Q: How can a nanobody grip a site where small alanines lie among long, charged side chains and exposed backbone?

A: It has to cover the nonpolar patches while giving partners to the polar groups it shuts off from water. The target here is an ester cyclase from a Chloroflexota bacterium, possibly one domain of the protein. Every structure and binding effect discussed is computed, not measured.

Q: The target sequence is: MPRMTLMTLERNRTSILRFFRDVIGAGNLDLLDEIAVEDYEDHVALSGQGRGREGLKLRVAKIRAAFQPRHELHDVIVDADRVAVHWTLSGVHSAEFLGLTPTRKRVEFDGVDIYTMRDGRMAAHWNVVDMWAFYRQVGGPIHK

The starting nanobody is: EVQLVESGGGLVQAGGSLRLSCVASGITISNNNMAWYRQPPGNERDWVATIFDKIAVYADSVKGRFTVSRDNAKNTLYLQMNSLEPEDTATYYCWDASDDIWGQGTLVTVSS

This is the structural model for those sequences.
């Protein structure tokens, strides 16, 4: 079993915190060239997102346009090759997202992201998002 | 005292082009989510596009024909509309999503 070091965990943590604060929060998309691998794999890619790190840049741009989001990070669980983040997003629904035309309503919803890390850089991504909270707030579809 | 003022609307033939401007005063829009909406005669306002910083997201009906941009030095948002169709006839509104402020609109009429 490889020995985890404090430096490996801190590097992974730092990359993910920079992603949420500086990339998503502040729009510094060029930082992804430092903290994400070129062949980044998104298991939950948005429609039209595209492949790799360039696709991740487009994903972030779409999220920023849709919400101008602020994330509150509740838990950041760090391992040698993965980071899991539980967050609350708040923002204003101001562009198309997940097939819904913008409603101009304020939204607040939780999610959990899991990132695979490679050499301190984001390599793959999976998430679950509280879609019911989002849909309830913007008046989206209700099941029958 | 905060205002968004749209201009550049008018009558244009189908296939033509038009550039709309939205000048902000009393606020700085450089870091805000800004949007264009349009209201066809007798209909509700439809979302056209949203821009944050340099990245824009467009409604499917306008993709490839319309381009949103802004000039932060002039505190102005633009909408370049190309290959106009009669269905693009509407009053066009600028919206500051961050501050929830609307302009008064500028009329665009596209004739056959």
């Amino acid at each position: 079993m490889p020995r985890m070091t404090l430096m490996t965990l801190e590097r992974n943590r730092t990359s993910i915190l920079r992603f949420f604060r500086d990339v998503i929060g502040a729009g510094n998309l060029d930082l992804l060239d430092e903290i994400a691998v070129e062949d980044y794999e998104d298991h939950v890619a948005l429609s039209g997102q595209g492949r790799g790190r360039e696709g991740l840049k487009l994903r972030v741009a779409k999220i920023r346009a849709a919400f101008q989001p602020r994330h509150e990070l509740h838990d950041v669980i760090v391992d040698a090759d993965r980071v899991a983040v539980h967050w609350t997003l708040s923002g204003v629904h101001s562009a198309e997202f997940l097939g819904l035309t913008p409603t101009r309503k304020r939204v607040e919803f939780d999610g959990v992201d899991i990132y695979t890390m490679r050499d301190g850089r984001m390599a793959a991504h999976w998430n679950v998002v509280d879609m019911w909270a989002f849909y309830r707030q913007v008046g989206g579809p209700i099941h029958k | 005292e905060v205002q968004l003022v749209e201009s550049g609307g008018g009558l244009v033939q189908a296939g033509g082009s038009l550039r709309l401007s939205c000048v902000a005063s009393g606020i700085t829009i450089s870091n805000n989510n800004m949007a264009w909406y349009r209201q066809p005669p007798g209909n509700e306002r439809d979302w056209v596009a949203t821009i944050f910083d340099k990245i824009a997201v467009y409604a499917d009906s306008v993709k490839g024909r319309f381009t949103v941009s802004r000039d932060n030095a002039k505190n102005t948002l633009y909408l370049q509309m190309n290959s106009l169709e009669p269905e693009d006839t509407a009053t066009y509104y600028c919206w500051d999503a961050s501050d929830d402020i609307w302009g008064q609109g500028t009329l665009v009429t596209v004739s056959s």

With residues numbered sequentially along each chain, not by an antibody scheme, where do the two meet?

A: The binder's CDR1 and CDR2 reach a target helix carrying A61, R64 and A65, and the adjacent Q68. Binder residues from the framework, CDR2 and CDR3 cover target S94, A95, E96, T101, P102 and R104. Each trial makes one swap in the binder and is compared with the parent sequence, the best design so far.

Q: Trial 1 is S to N at position 98, in CDR3, where the serine hydrogen-bonds to target Q68. What happens?

A: Predicted affinity is lower. The asparagine still bonds to Q68, so the contacts do not explain the loss.

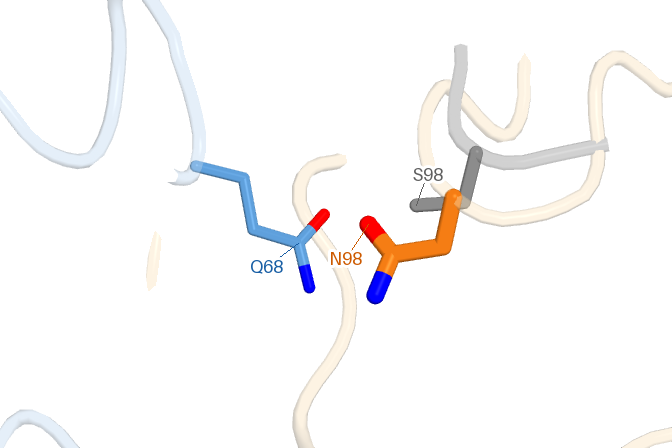
S to N at position 98 beside target Q68, with the old side chain gray, the new one orange and target residues blue. In every panel, a dashed line is a polar contact in that particular model; only those that persist from model to model count as bonds in the text.

Q: Trial 2 is F to Y at position 52, in CDR2. The phenylalanine rests against target R64 and A65.

A: This is expected to hurt badly, and no reliable binding arrangement emerges. The added hydroxyl may lack room or a partner against the helix.

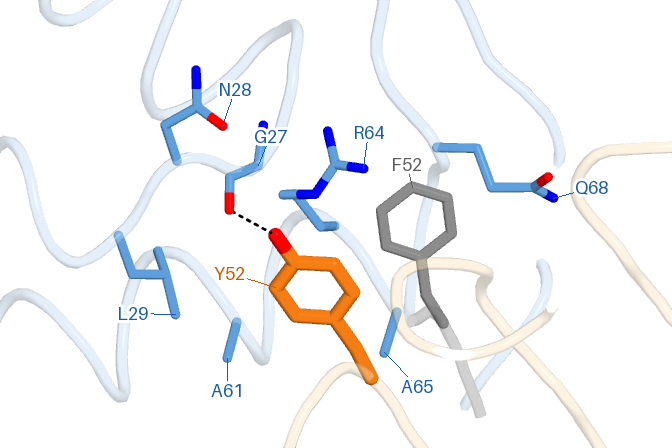
F to Y at position 52, with nearby target residues including R64, A65 and Q68.

Q: Binder T50, also in CDR2, touches target S94 and A95 and hydrogen-bonds to the S94 backbone. What about trial 3, T to I at position 50?

A: The swap is predicted to impair binding severely, leaving the placement uncertain. Isoleucine keeps threonine's branched shape but lacks the hydroxyl, which probably costs the backbone bond.

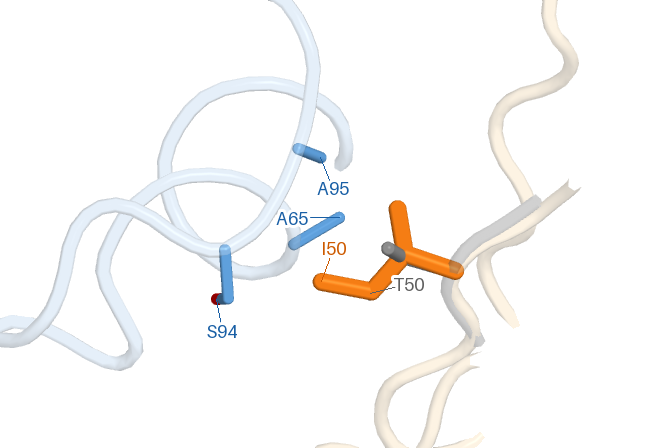
T to I at position 50, overlaid on the parent's pose, with target A65, S94 and A95.

Q: Trial 4 puts a flexible chain against the same S94 and A95: T to M at position 50.

A: Predicted affinity is again far lower, with no dependable model of the complex. Both replacements are larger than threonine and lack its hydroxyl, so crowding, the missing bond or both could be responsible.

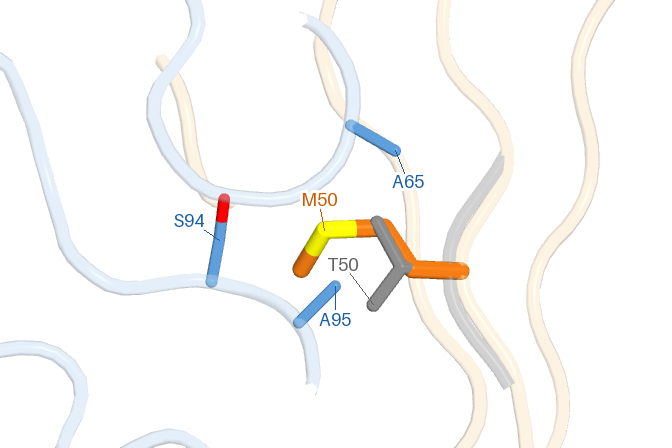
T to M at position 50, overlaid on the parent's pose, with target A65, S94 and A95.

Q: Trial 5 is F to L at position 52, replacing the ring that lies on target R64 and A65.

A: This is expected to enhance affinity, and it becomes the parent sequence. Leucine keeps both contacts and adds target Q68, while binder D53 gains a salt bridge to R64. Binder N33 loses its bond to the R64 backbone, and binder W95 leaves target S94. A smaller nonpolar side chain may let CDR2 settle better against the helix, which also fits the tyrosine result.

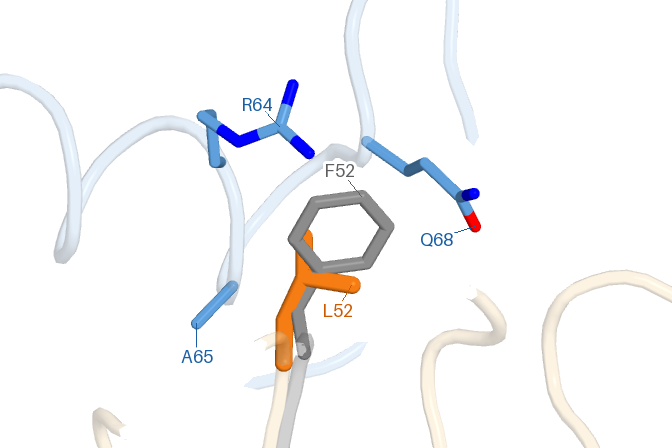
F to L at position 52, with target R64, A65 and Q68.

Q: In CDR3, binder W95 lies against target R104. How does trial 6, W to D at position 95, fare?

A: Predicted affinity is much lower, even though binder D95 and D100 both form salt bridges with R104. Binder N31 and N33 also gain contacts, while L52 loses target A65 and S98 loses its bond to target Q68. Exposed charge pairs compete with water and probably cannot replace a broad aromatic face against arginine.

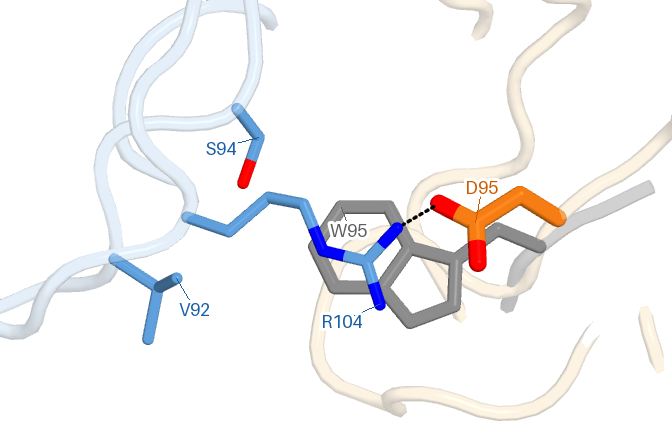
W to D at position 95, with target V92, S94 and R104.

Q: Trial 7 is D to E at position 53, the CDR2 residue paired with target R64.

A: It is expected to reduce affinity sharply. The salt bridge survives, so the contacts leave this unexplained. The extra methylene might worsen the geometry or add flexibility that binding must restrain.

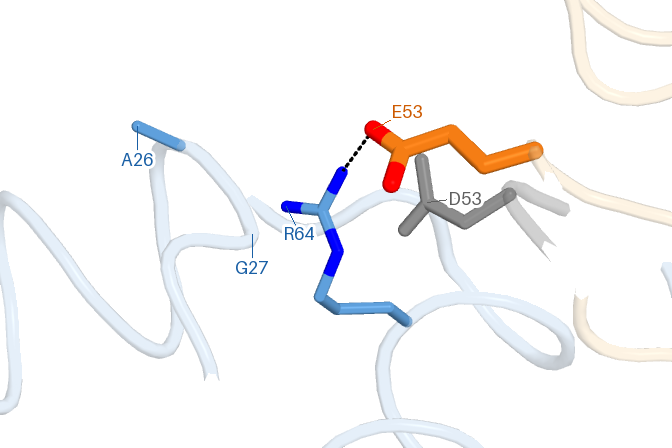
D to E at position 53, with target A26, G27 and R64.

Q: Binder A97, in CDR3, only grazes target S94. What comes of trial 8, A to S at position 97?

A: The swap is expected to hurt greatly, and the nanobody has no convincing placement. So light a contact explains little, though alanine may support the loop's shape.

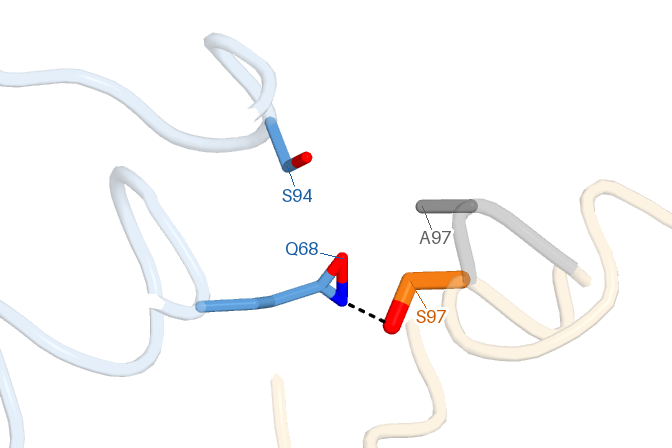
A to S at position 97, with target Q68 and S94.

Q: And trial 9, A to F at position 97, at that same faint contact with S94?

A: Binding is predicted to be heavily impaired, again without a trustworthy pose. Since both a small polar group and a large ring fare poorly, this spot may have little room for more than a methyl.

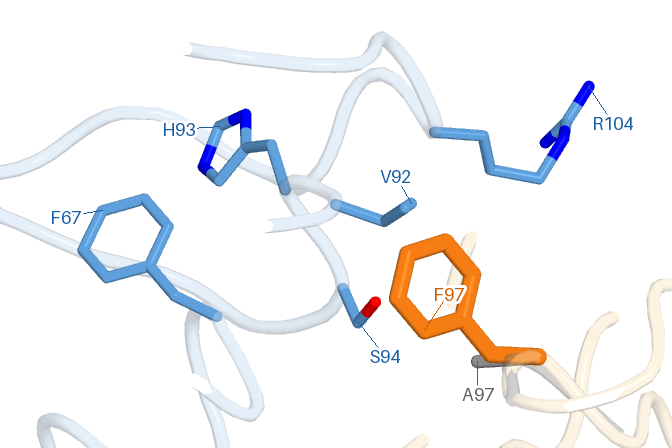
A to F at position 97, overlaid on the parent's pose, with target F67, V92, H93, S94 and R104.

Q: Trial 10 is D to Q at position 53, removing the charge that pairs with target R64.

A: Predicted affinity is far lower. The nanobody shifts, and glutamine touches target L29 and bonds to its backbone instead. New contacts form, but binder N33 and T50 lose their bonds to the backbone of target A65 and S94, and binder Y37 leaves R104. Taken with the glutamate result, this suggests that both charge and short reach matter.

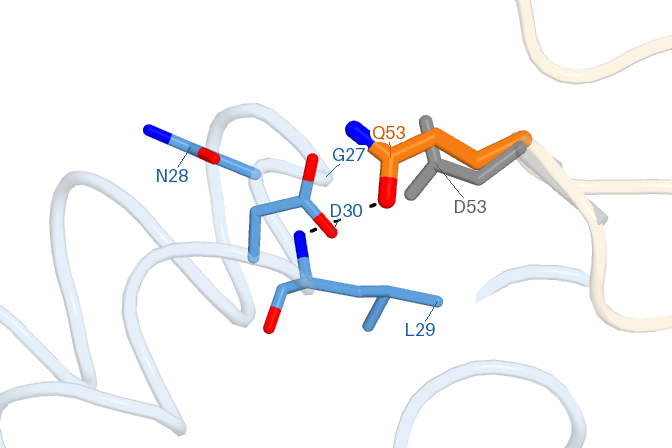
D to Q at position 53, with the parent overlaid on the new pose beside target G27, N28, L29 and D30.

Q: Trial 11 repeats S to N at position 98, now with L52 present. The serine still bonds to target Q68.

A: It is expected to reduce affinity here too. This time asparagine scarcely reaches Q68. A lost bond cannot account for both trials, so serine's small size may be what suits the loop.

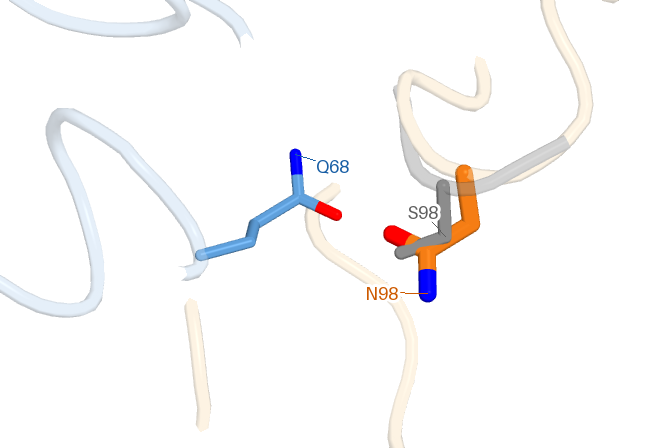
S to N at position 98 in the L52 background, with target Q68.

Q: Binder I55, in CDR2, sits on target A61. What does trial 12, I to G at position 55, do?

A: It is predicted to impair binding greatly, with no well-defined complex. Glycine likely uncovers the nonpolar patch and loosens the loop.

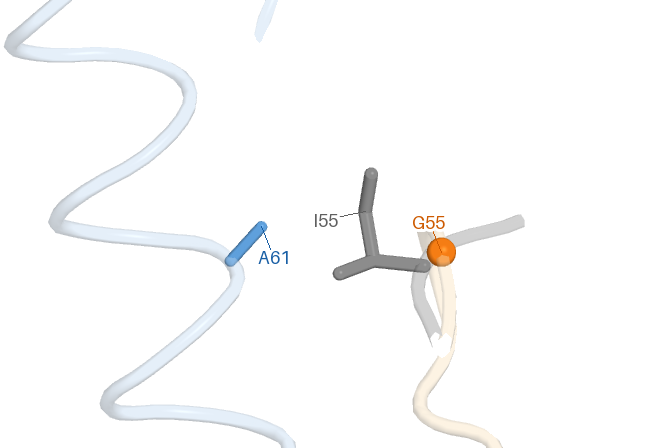
I to G at position 55, overlaid on the parent's pose, with target A61.

Q: Trial 13 is S to D at position 98, changing that hydrogen-bond partner of target Q68 to an acid.

A: Predicted affinity is much lower, and the pose is unreliable. Aspartate is about as bulky as asparagine and adds a charge beside binder D99 and D100, which may disturb the loop further.

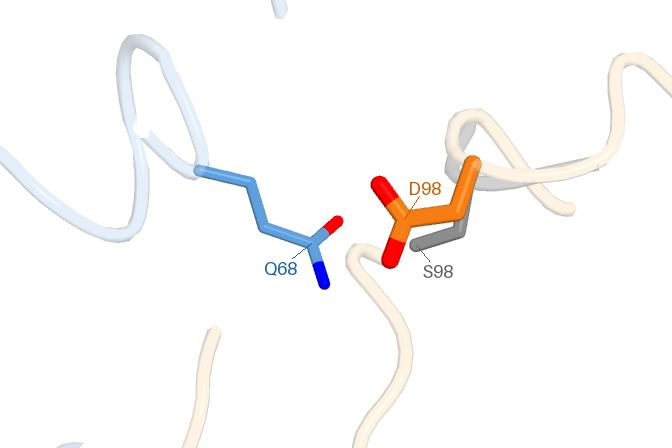
S to D at position 98, overlaid on the parent's pose, with target Q68.

Q: Trial 14 is D to E at position 99, a CDR3 residue with no stable contact to the target.

A: This is expected to help, and E99 joins L52 in the parent sequence. Glutamate makes no lasting contact either. However, the backbones of binder N31 and N33 now bond to target Q68, and N33 regains its bond to the R64 backbone. Binder S98 gives up its bond to Q68, and L52 leaves A65. The benefit is presumably indirect, perhaps through loop shape.

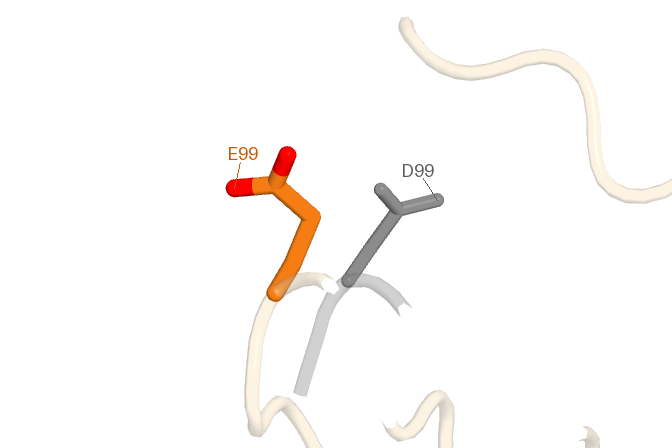
D to E at position 99, with no target residue close enough to draw.

Q: Binder N33, in CDR1, now bonds to the backbone of target R64 and A65, uses its own backbone to bond to Q68, and touches S94. What about trial 15, N to Q at position 33?

A: The swap is expected to hurt. Of those contacts, glutamine keeps only the R64 bond. The nanobody shifts and makes some new contacts, but loses the bonds from binder N31 to Q68 and from T50 to S94, as well as Y37's contact with R104. The longer amide probably cannot fit the same network.

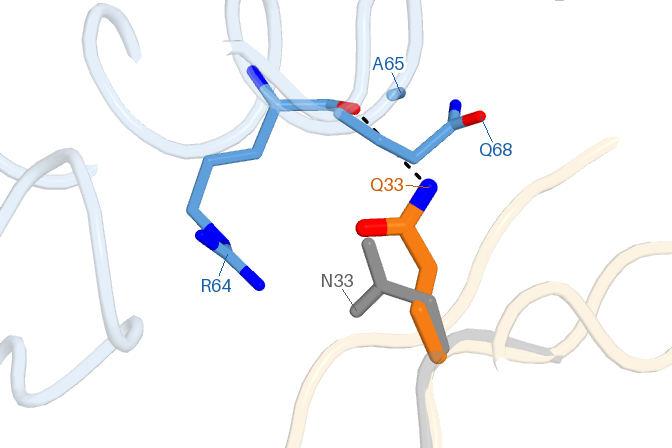
N to Q at position 33, with the parent overlaid on the new pose beside target R64, A65 and Q68.

Q: Trial 16 is I to F at position 55, where isoleucine touches target A61.

A: Binding is predicted to improve, so the swap is kept. The ring spreads across target L58, A61, K62 and A65, although binder N33 loses its bond to the R64 backbone. Wider nonpolar coverage of the helix is the likely reason, consistent with the glycine result.

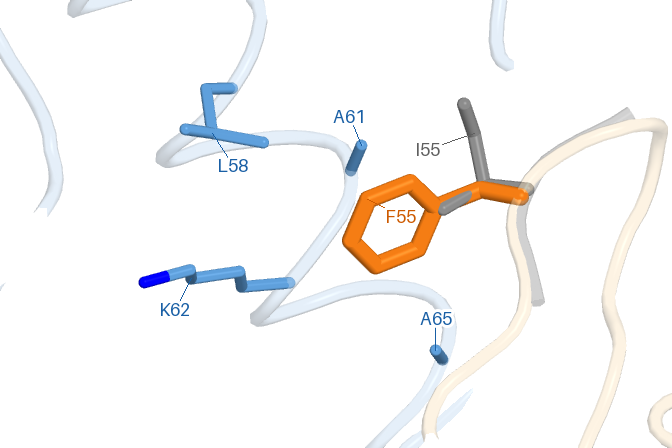
I to F at position 55, with target L58, A61, K62 and A65.

Q: Which design is best overall?

A: The one carrying L52, F55 and E99. Its predicted affinity is far higher than the starting nanobody's, and its interface is modelled with confidence.

Its sequence is: EVQLVESGGGLVQAGGSLRLSCVASGITISNNNMAWYRQPPGNERDWVATILDKFAVYADSVKGRFTVSRDNAKNTLYLQMNSLEPEDTATYYCWDASEDIWGQGTLVTVSS

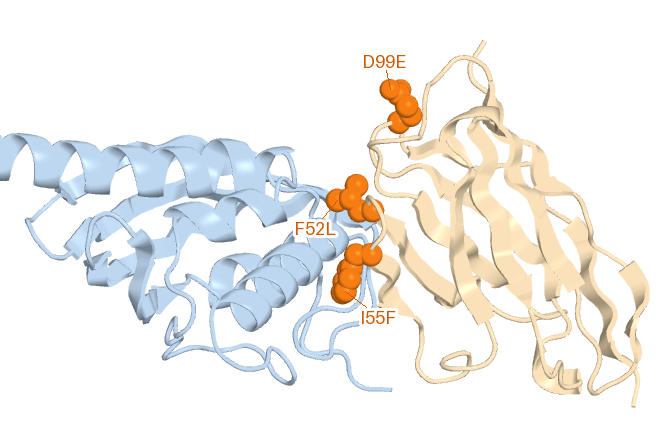
The final complex, with the target pale blue, the binder pale orange and the side chains that differ from the start as orange spheres.

Q: What does this target want from a binder?

A: Along the target helix, the predictions favor a broad nonpolar ring at binder position 55, a compact leucine at 52 and a short acid at 53 to meet target R64. They favor short polar side chains at binder N33 and T50, which bond to the backbone of target A65 and S94, while binder backbone at 31 and 33 holds target Q68.

Target R104 appears to prefer aromatic cover, supplied by binder W95, Y37 and W102, and binder W47 covers target A95, E96, T101 and P102. Of these four binder residues, only W95 is tested. In CDR3, the predictions also favor small residues at 97 and 98 and glutamate at 99.

They argue against enlarging the side chains at 33, 50, 52, 53, 97 or 98, stripping the one at 55, or trading W95 for a salt bridge.